The binder, a nanobody, covers a mostly helical surface rich in aromatic and charged side chains on its target, a THAP-type domain-containing protein from the TACK group. All structures and outcomes here come from computation, not experiment.

Target sequence: MGKISKGVTCSIKDCNEQAVRSISREEFEKSKSGLALKEDVKGRVYLCKKHYNEYKKAYRKNVWSLERFSR

Starting binder: QVQLVESGGGLVQPGGSLRLSCAASGISIYDNSIGWYRQAPGKQRELVARSYDEGETFYADSVKGRFTISRDNDKSTVYLQMNSLKPEDTAVYYCNIRYFDDDIGGARESWGQGTQVTVSS

Co-folded model of the target and the binder:
């Protein structure tokens, strides 16, 4: 699910904000955001508002913009 | 729940014009990237034009100067004005939207069913 129960903390290393969204680790890693995950993260990545917005921005840049360079 | 419906295809002579429409439902197009792709017989589907969420547009080299993508956010509709059509433009044209699904999380794409454009004398 993309919605989060209260008390779930952002999966980004050194971040203690409340998570507002979750995505699969595979989807997170596709974005190539450069954000480091906490060591205990498994198949789901939990993101606070700030880091979810960073993930989306990276995904747009690194995954969805590539067609402009491929011919 | 997101649906795209293309229209405006047809048979046209070389040098003619067509305007394709893509009506979106179940989602606002305001902050989303929407594009037109085409697939000719025996070829891979290719990007023709895309209107990005930040306002930039992209066109394939084969259509630059002849095709114009535009949008009407109030009608949730994207258009492809195709001028100076050539037989090589014959294809099924598909609309595509890219969005983030806040309910299930992550990046998504949706495609329309396509509209046929045939350029023949």
């Amino acid at each position: 699910m993309g919605k989060i129960s209260k008390g779930v903390t952002c999966s980004i290393k050194d971040c203690n904000e409340q998570a507002v969204r979750s995505i699969s680790r595979e989807e997170f890693e596709k974005s190539k955001s450069g954000l480091a995950l906490k060591e205990d993260v498994k198949g789901r990545v939990y993101l606070c508002k700030k880091h979810y917005n960073e993930y989306k921005k990276a995904y747009r840049k690194n995954v969805w913009s590539l067609e402009r360079f491929s011919r | 729940q997101v649906q795209l419906v293309e229209s405006g295809g047809g048979l046209v002579q070389p040098g003619g014009s067509l305007r394709l429409s893509c009506a979106a439902s179940g989602i606002s197009i305001y902050d989303n990237s929407i594009g037109w792709y085409r697939q000719a017989p025996g070829k891979q589907r290719e990007l023709v034009a895309r209107s990005y969420d930040e306002g930039e547009t992209f066109y394939a080299d084969s259509v630059k100067g002849r095709f114009t993508i535009s949008r009407d956010n109030d009608k949730s509709t994207v258009y492809l004005q195709m001028n100076s059509l050539k037989p090589e433009d014959t294809a099924v044209y598909y609309c595509n939207i890219r969005y983030f699904d806040d309910d299930i999380g992550g990046a998504r794409e949706s495609w329309g069913q396509g509209t046929q454009v045939t350029v023949s004398s």

Numbering runs sequentially along each chain, without an antibody scheme. Substitutions are always in the binder, and residues belong to it unless marked as the target's. Each design is built on and compared with the reference, the best design so far, initially the starting binder.

How does Asp102Ser/Arg108Leu affect the favourability of binding?

Prediction: It is about the same, so the reference stays. In CDR3, Asp102 hydrogen-bonds to target Tyr52, whereas Ser102 makes a backbone hydrogen bond to target Arg21. The Gly105 backbone takes over at target Tyr52, perhaps compensating. Position 108 only grazes target Trp64 either way.

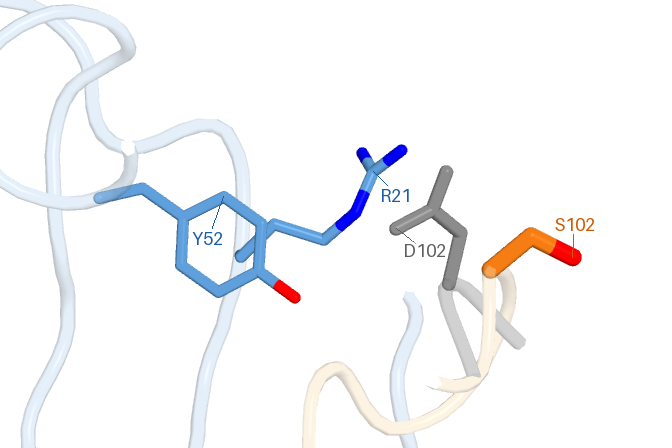
Asp102Ser near target Arg21 and Tyr52, with the old side chain gray, the new one orange and target residues blue. The close-ups each come from a single predicted structure, whose polar contacts are dashed; the description keeps to bonds found in a majority of the models.

Does Arg98Pro/Phe100Tyr compromise recognition of the target?

Prediction: Yes, severely, and no reliable binding mode emerges. In the reference's CDR3, Arg98 forms a salt bridge with target Glu67 and both packs against and hydrogen-bonds to target Trp64. Phe100 nestles among target Tyr55, Lys56, Tyr59, Arg60 and Trp64. Proline's backbone constraint or tyrosine's added hydroxyl could be responsible.

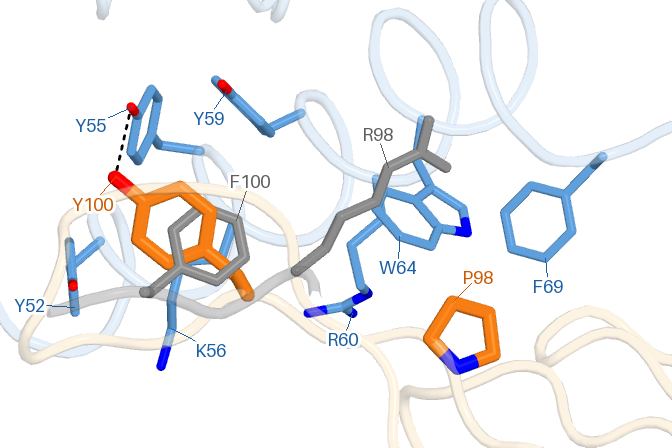
Arg98Pro/Phe100Tyr with target Tyr59, Arg60, Trp64 and their neighbours.

Would Phe58Tyr/Phe100Trp hurt how this binder sticks?

Prediction: Yes, badly, leaving its placement uncertain. Phe58 in CDR2 rests against target Arg68 in the reference. Both replacements are aromatic, so a ring alone appears insufficient in at least one position.

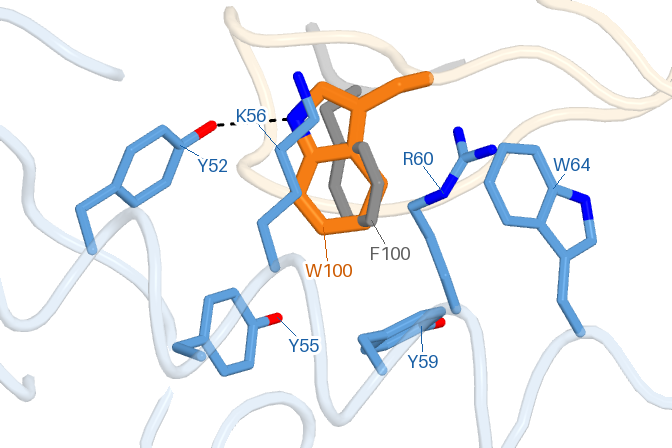
Phe100Trp with target Tyr55, Lys56, Tyr59, Arg60 and Trp64.

How does binding respond to Asp102Gly/Ile104Asn?

Prediction: It becomes more favourable, and this design becomes the reference. Gly102 gives up the hydrogen bond to target Tyr52, which the Gly105 backbone supplies instead. Asn104, like the isoleucine, only skims the target, while Asp53 adds packing against target Arg60. Glycine's flexibility may help CDR3 settle, but neither substitution is tested alone.

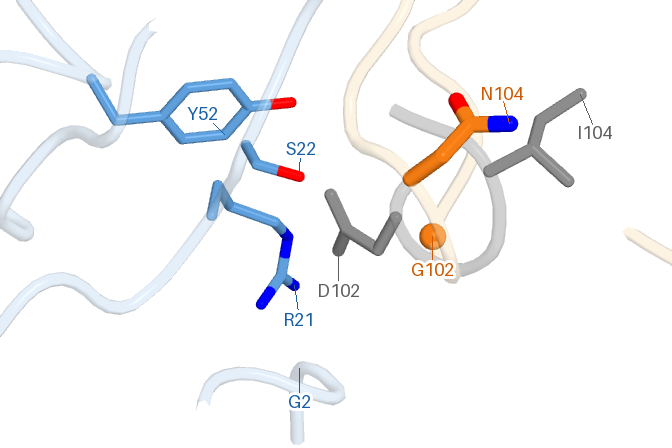
Asp102Gly/Ile104Asn near target Gly2, Arg21, Ser22 and Tyr52.

Does Thr57Tyr/Arg98Val impair recognition?

Prediction: Yes, greatly, with no dependable pose. Thr57 in CDR2 has no steady contact to lose, but valine cannot reproduce the Arg98 salt bridge to target Glu67 or its hydrogen bond to the backbone of target Trp64. The pair does not show which substitution is at fault.

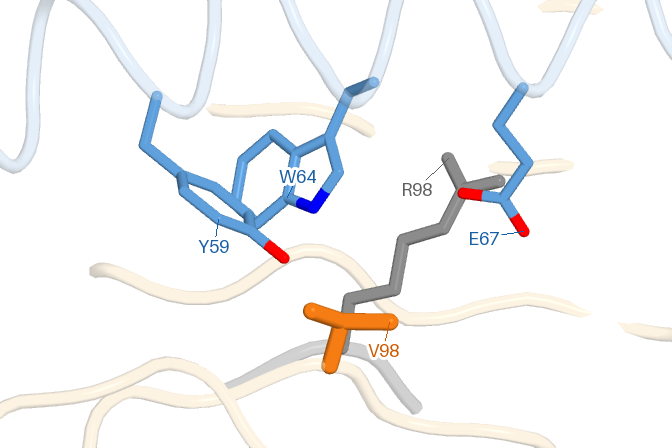
Arg98Val with target Tyr59, Trp64 and Glu67.

Would Ser28Thr/Tyr52Gly/Asp53Tyr/Arg98Val weaken the binder's hold?

Prediction: No, it should help, and all four are carried forward. The pose shifts. Gly52 loses the tyrosine's contacts with target Glu67 and Arg68, and the salt bridges from positions 50, 53, 56 and 98 disappear. Tyr53 lies against target Arg60, and Val98 against target Trp64 and Phe69. Ser33 and framework Leu47 also pack against target Phe69, whose backbone hydrogen-bonds to Tyr37. Position 28 stays out of steady contact.

Nonpolar packing seems to replace charge pairing profitably. Since Val98 also appears in the preceding design, its value probably depends on the accompanying substitutions.

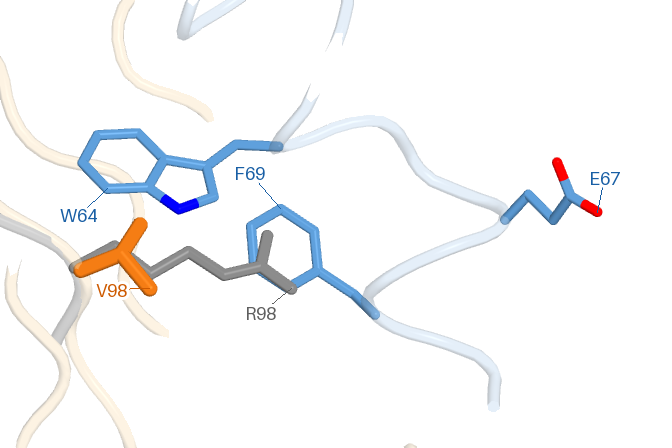
Arg98Val with target Trp64, Glu67 and Phe69.

What does Gly105Tyr/Ala107Phe do to the favourability of binding?

Prediction: It falls sharply. Tyr105 meets target Met1 but loses the backbone hydrogen bond to target Tyr52. Phe107 keeps alanine's packing against target Tyr59 and Trp64 but loses a backbone bond to target Glu27. Ser33 and Tyr37 also lose their hold on target Phe69, despite gains elsewhere. This stretch of CDR3 may need small residues.

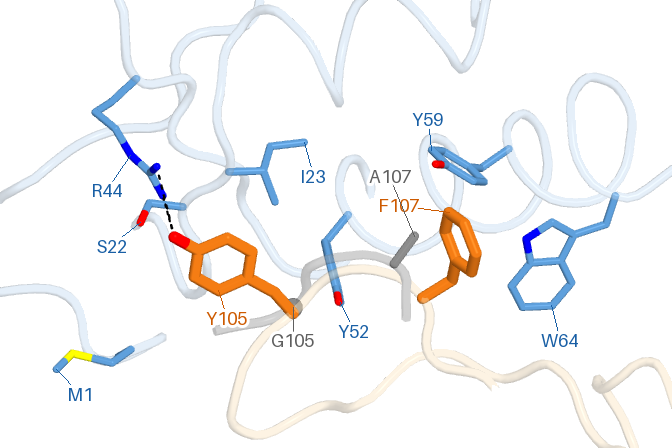
Gly105Tyr/Ala107Phe near target Met1, Tyr52, Tyr59 and Trp64.

Is recognition compromised by Tyr53Asp/Glu109Ser?

Prediction: Yes, heavily, and no convincing pose is found. The pair removes the ring lying against target Arg60 and the CDR3 salt bridge from Glu109 to target Arg68. Aspartate pairs with target Arg60 in the starting binder, but may no longer suit the shifted pose.

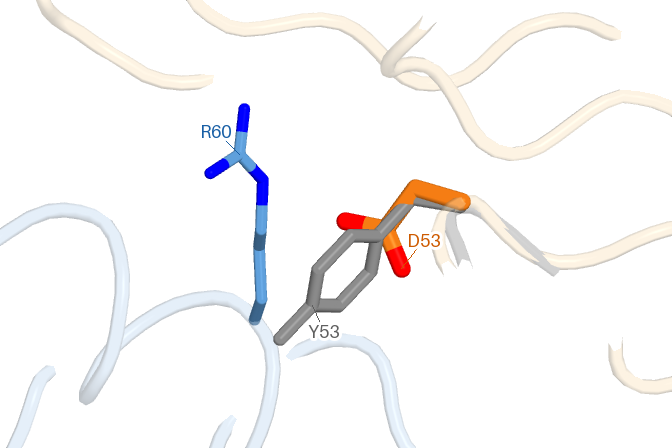
Tyr53Asp beside target Arg60, with the variant laid onto the earlier design's pose.

Would Tyr53His/Phe100Tyr hurt attachment to the target?

Prediction: Yes, considerably, with no trustworthy placement. Both reference rings press against target Arg60. Histidine offers a smaller, more polar surface, and tyrosine adds a hydroxyl that may lack room or a partner. Either could matter.

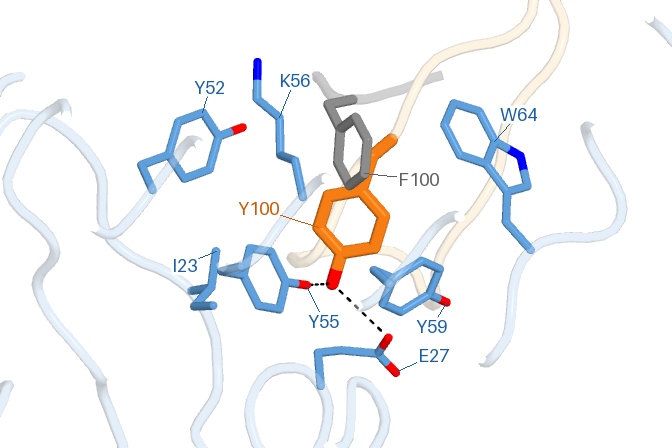
Phe100Tyr with target Tyr52, Tyr55, Lys56, Tyr59 and Trp64.

How is binding affected by Asn104Tyr/Gly105Tyr?

Prediction: It becomes far less favourable. Unlike the loosely contacting asparagine, Tyr104 packs against target Arg44 and makes a backbone hydrogen bond to it, and CDR2 gains contacts too. However, Tyr105 merely brushes target Glu27, the bond to target Tyr52 is gone again, and Glu109 loses its salt bridge. The additions apparently cannot offset these losses.

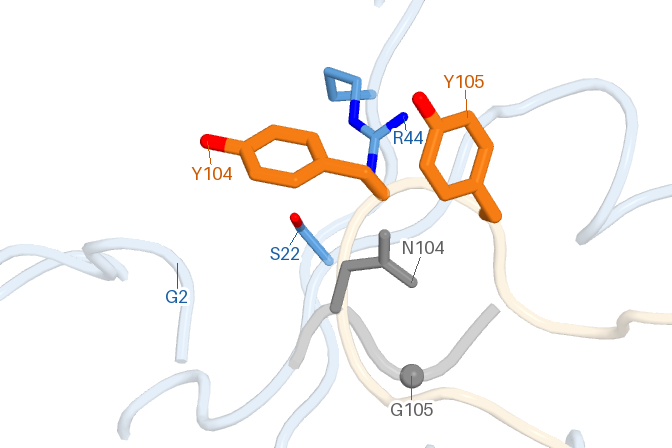
Asn104Tyr/Gly105Tyr near target Gly2, Ser22 and Arg44, with the old binder laid onto the new pose.

Does Gly55Asp/Gly106Ser compromise recognition?

Prediction: No, recognition improves, making this the reference. Position 55 in CDR2 has no steady contact before or after, and position 106 trades light contact with target Ile23 and Glu27 for light contact with target Tyr52. Elsewhere, Arg50 and Glu56 now pack against target Leu66, and Tyr53 reaches target Trp64. Ser33 and Tyr37 loosen from target Phe69, and Phe100 from target Tyr55. Replacing glycines may steady the loops, but direct contacts do not explain the gain.

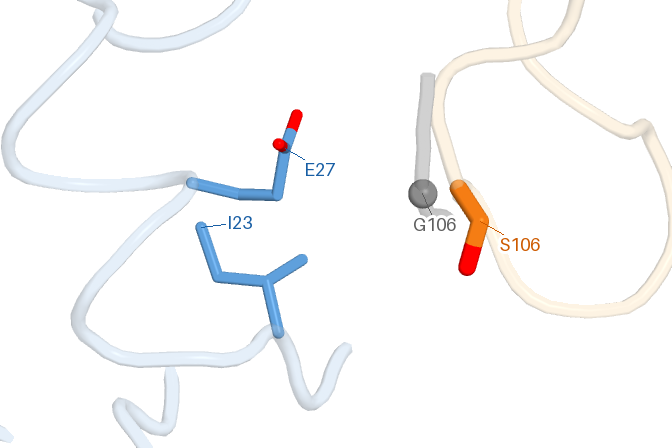
Gly106Ser near target Ile23 and Glu27.

Would Glu56Phe/Phe100Lys harm how the binder sticks?

Prediction: Yes, greatly, and the pose becomes unreliable. Glu56 packs against target Leu66 in the reference. Lys100 replaces a ring with a positive charge at a site bordered by target Lys56 and Arg60, a plausible mismatch, though Phe56 may contribute.

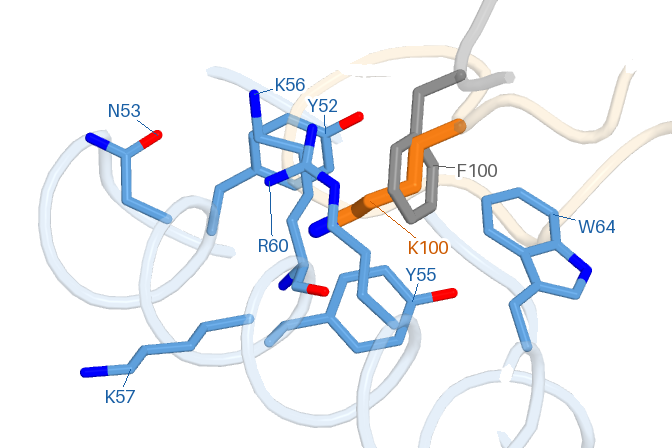
Phe100Lys near target Lys56, Arg60 and Trp64, with the variant laid onto the earlier design's pose.

How does Ser33Ala/Tyr53Leu change the favourability of binding?

Prediction: It drops steeply, without a credible pose. Ser33 in CDR1 only grazes target Phe69, whereas Tyr53 contacts target Arg60 and Trp64. Losing that flat ring is the likelier cause, since branched leucine cannot stack in the same way.

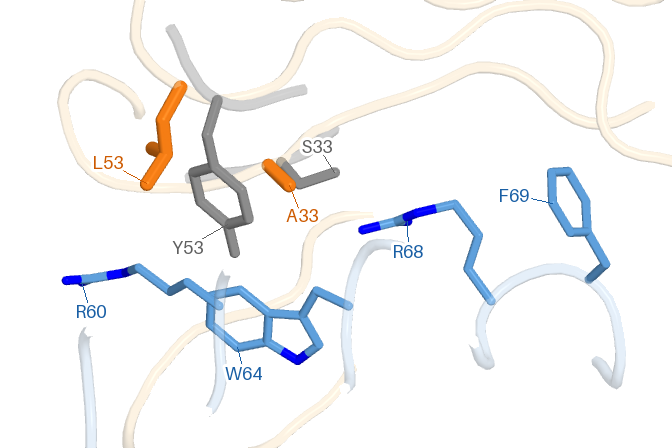
Ser33Ala/Tyr53Leu with target Arg60, Trp64, Arg68 and Phe69.

Does recognition suffer with Val98Phe/Tyr99Phe?

Prediction: Yes, substantially. Val98 contacts both target Trp64 and Phe69, while Phe98 keeps only the tryptophan. Position 99 stays peripheral. Phe58 exchanges target Leu66 for target Phe69, and Leu47 loses target Ser70, suggesting that the bulk at 98 displaces the interface.

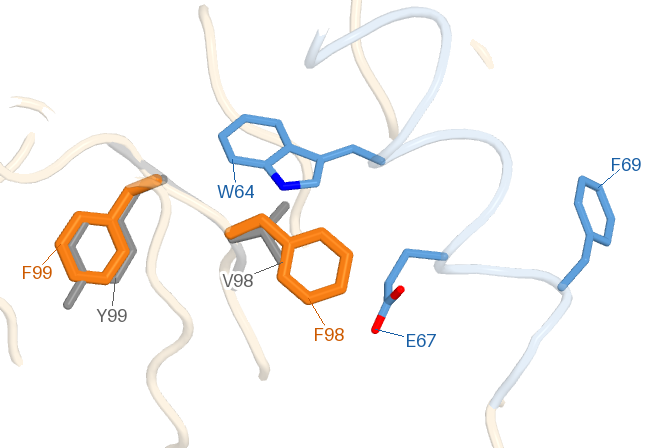
Val98Phe/Tyr99Phe with target Trp64, Glu67 and Phe69.

Would Phe58Val/Arg108Tyr hurt the binder's grip?

Prediction: Yes, plainly though not drastically. Phe58 spans target Leu66 and Ser70, but the shorter valine reaches only the leucine. Position 108 still just brushes target Trp64, so lost coverage at 58 is the likelier explanation.

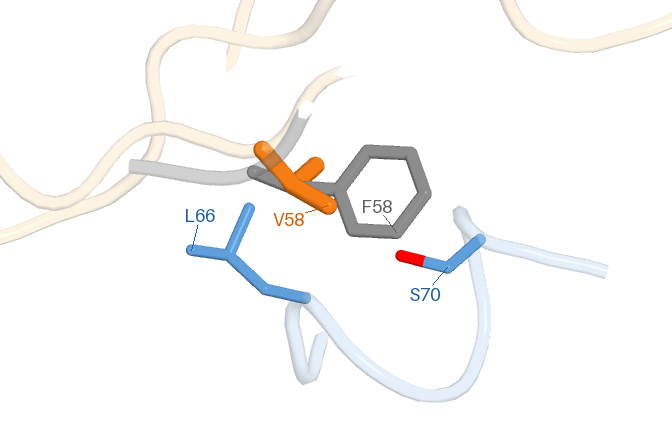
Phe58Val with target Leu66 and Ser70.

How does Arg50Ala/Phe100Trp affect binding?

Prediction: It becomes much less favourable, with no reliable pose. Alanine lacks the long side chain that Arg50 lays against target Leu66 and Phe69, and tryptophan may overfill the Phe100 site. Their effects cannot be separated.

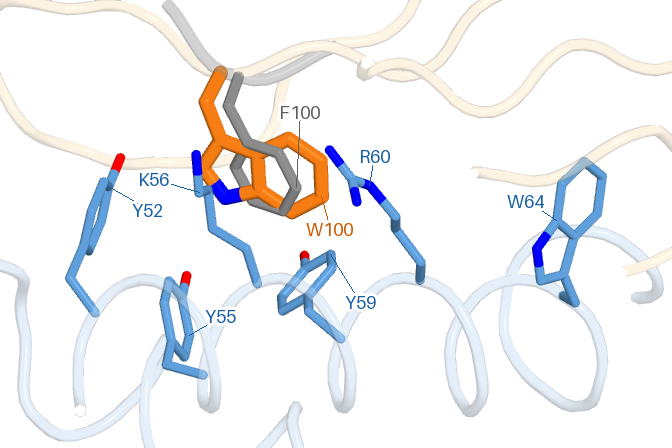
Phe100Trp among target Lys56, Tyr59, Arg60 and Trp64.

Does Tyr53Trp/Phe58Leu/Val98Ile/Gly102Pro compromise recognition?

Prediction: Yes, severely. Trp53, Ile98 and Pro102 keep their predecessors' partners, and Asp31 gains a salt bridge to target Arg60. Leu58, however, only skims target Leu66, and both it and Leu47 lose target Ser70. These modest contact changes do not fully explain so large a decline.

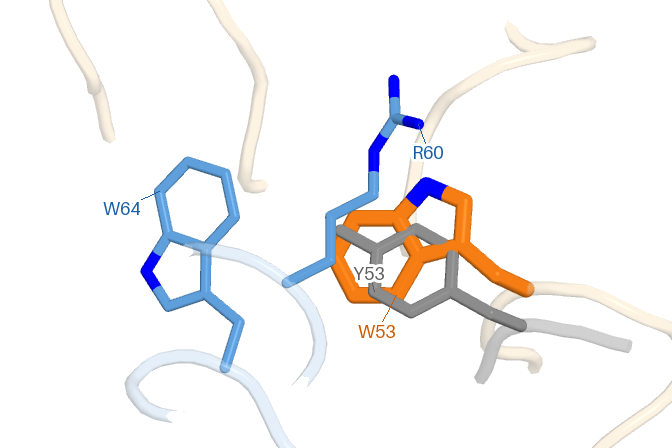
Tyr53Trp with target Arg60 and Trp64.

The best design overall is the reference established by Gly55Asp/Gly106Ser. It carries Ser28Thr/Tyr52Gly/Asp53Tyr/Gly55Asp/Arg98Val/Asp102Gly/Ile104Asn/Gly106Ser, has a confidently modelled interface and is predicted to bind far better than the starting binder.

Final binder: QVQLVESGGGLVQPGGSLRLSCAASGITIYDNSIGWYRQAPGKQRELVARSGYEDETFYADSVKGRFTISRDNDKSTVYLQMNSLKPEDTAVYYCNIVYFDGDNGSARESWGQGTQVTVSS

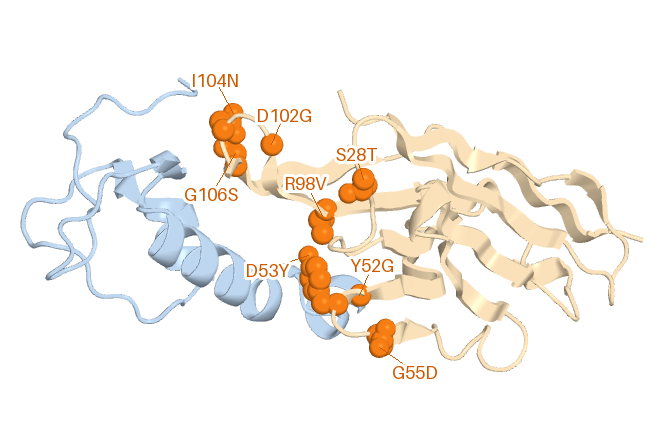
The whole final complex, with the target pale blue, the binder pale orange and side chains that differ from the start as orange spheres.

For this target, the predictions favour closely fitted packing around its Trp64 and Phe69 over the initial salt bridges, although every substitution is tested alongside others. They favour phenylalanine at 100 against target Lys56, Tyr59, Arg60 and Trp64, tyrosine at 53 against target Arg60 and Trp64, and, in the shifted pose, a compact valine at 98 contacting target Trp64 and Phe69. Leu47, the long side chains of Arg50 and Glu56, and the Phe58 ring together cover target Leu66, Phe69 and Ser70. Small residues seem to suit CDR3 positions 102, 105 and 107, where the glycine backbones bond to target Arg21 and Tyr52 and the alanine fits against target Tyr59 and Trp64. The changes to avoid, on these predictions, are replacing Phe100 or Tyr53 even with other rings, shortening 50 or 58, and putting bulky aromatics at 98, 105 or 107.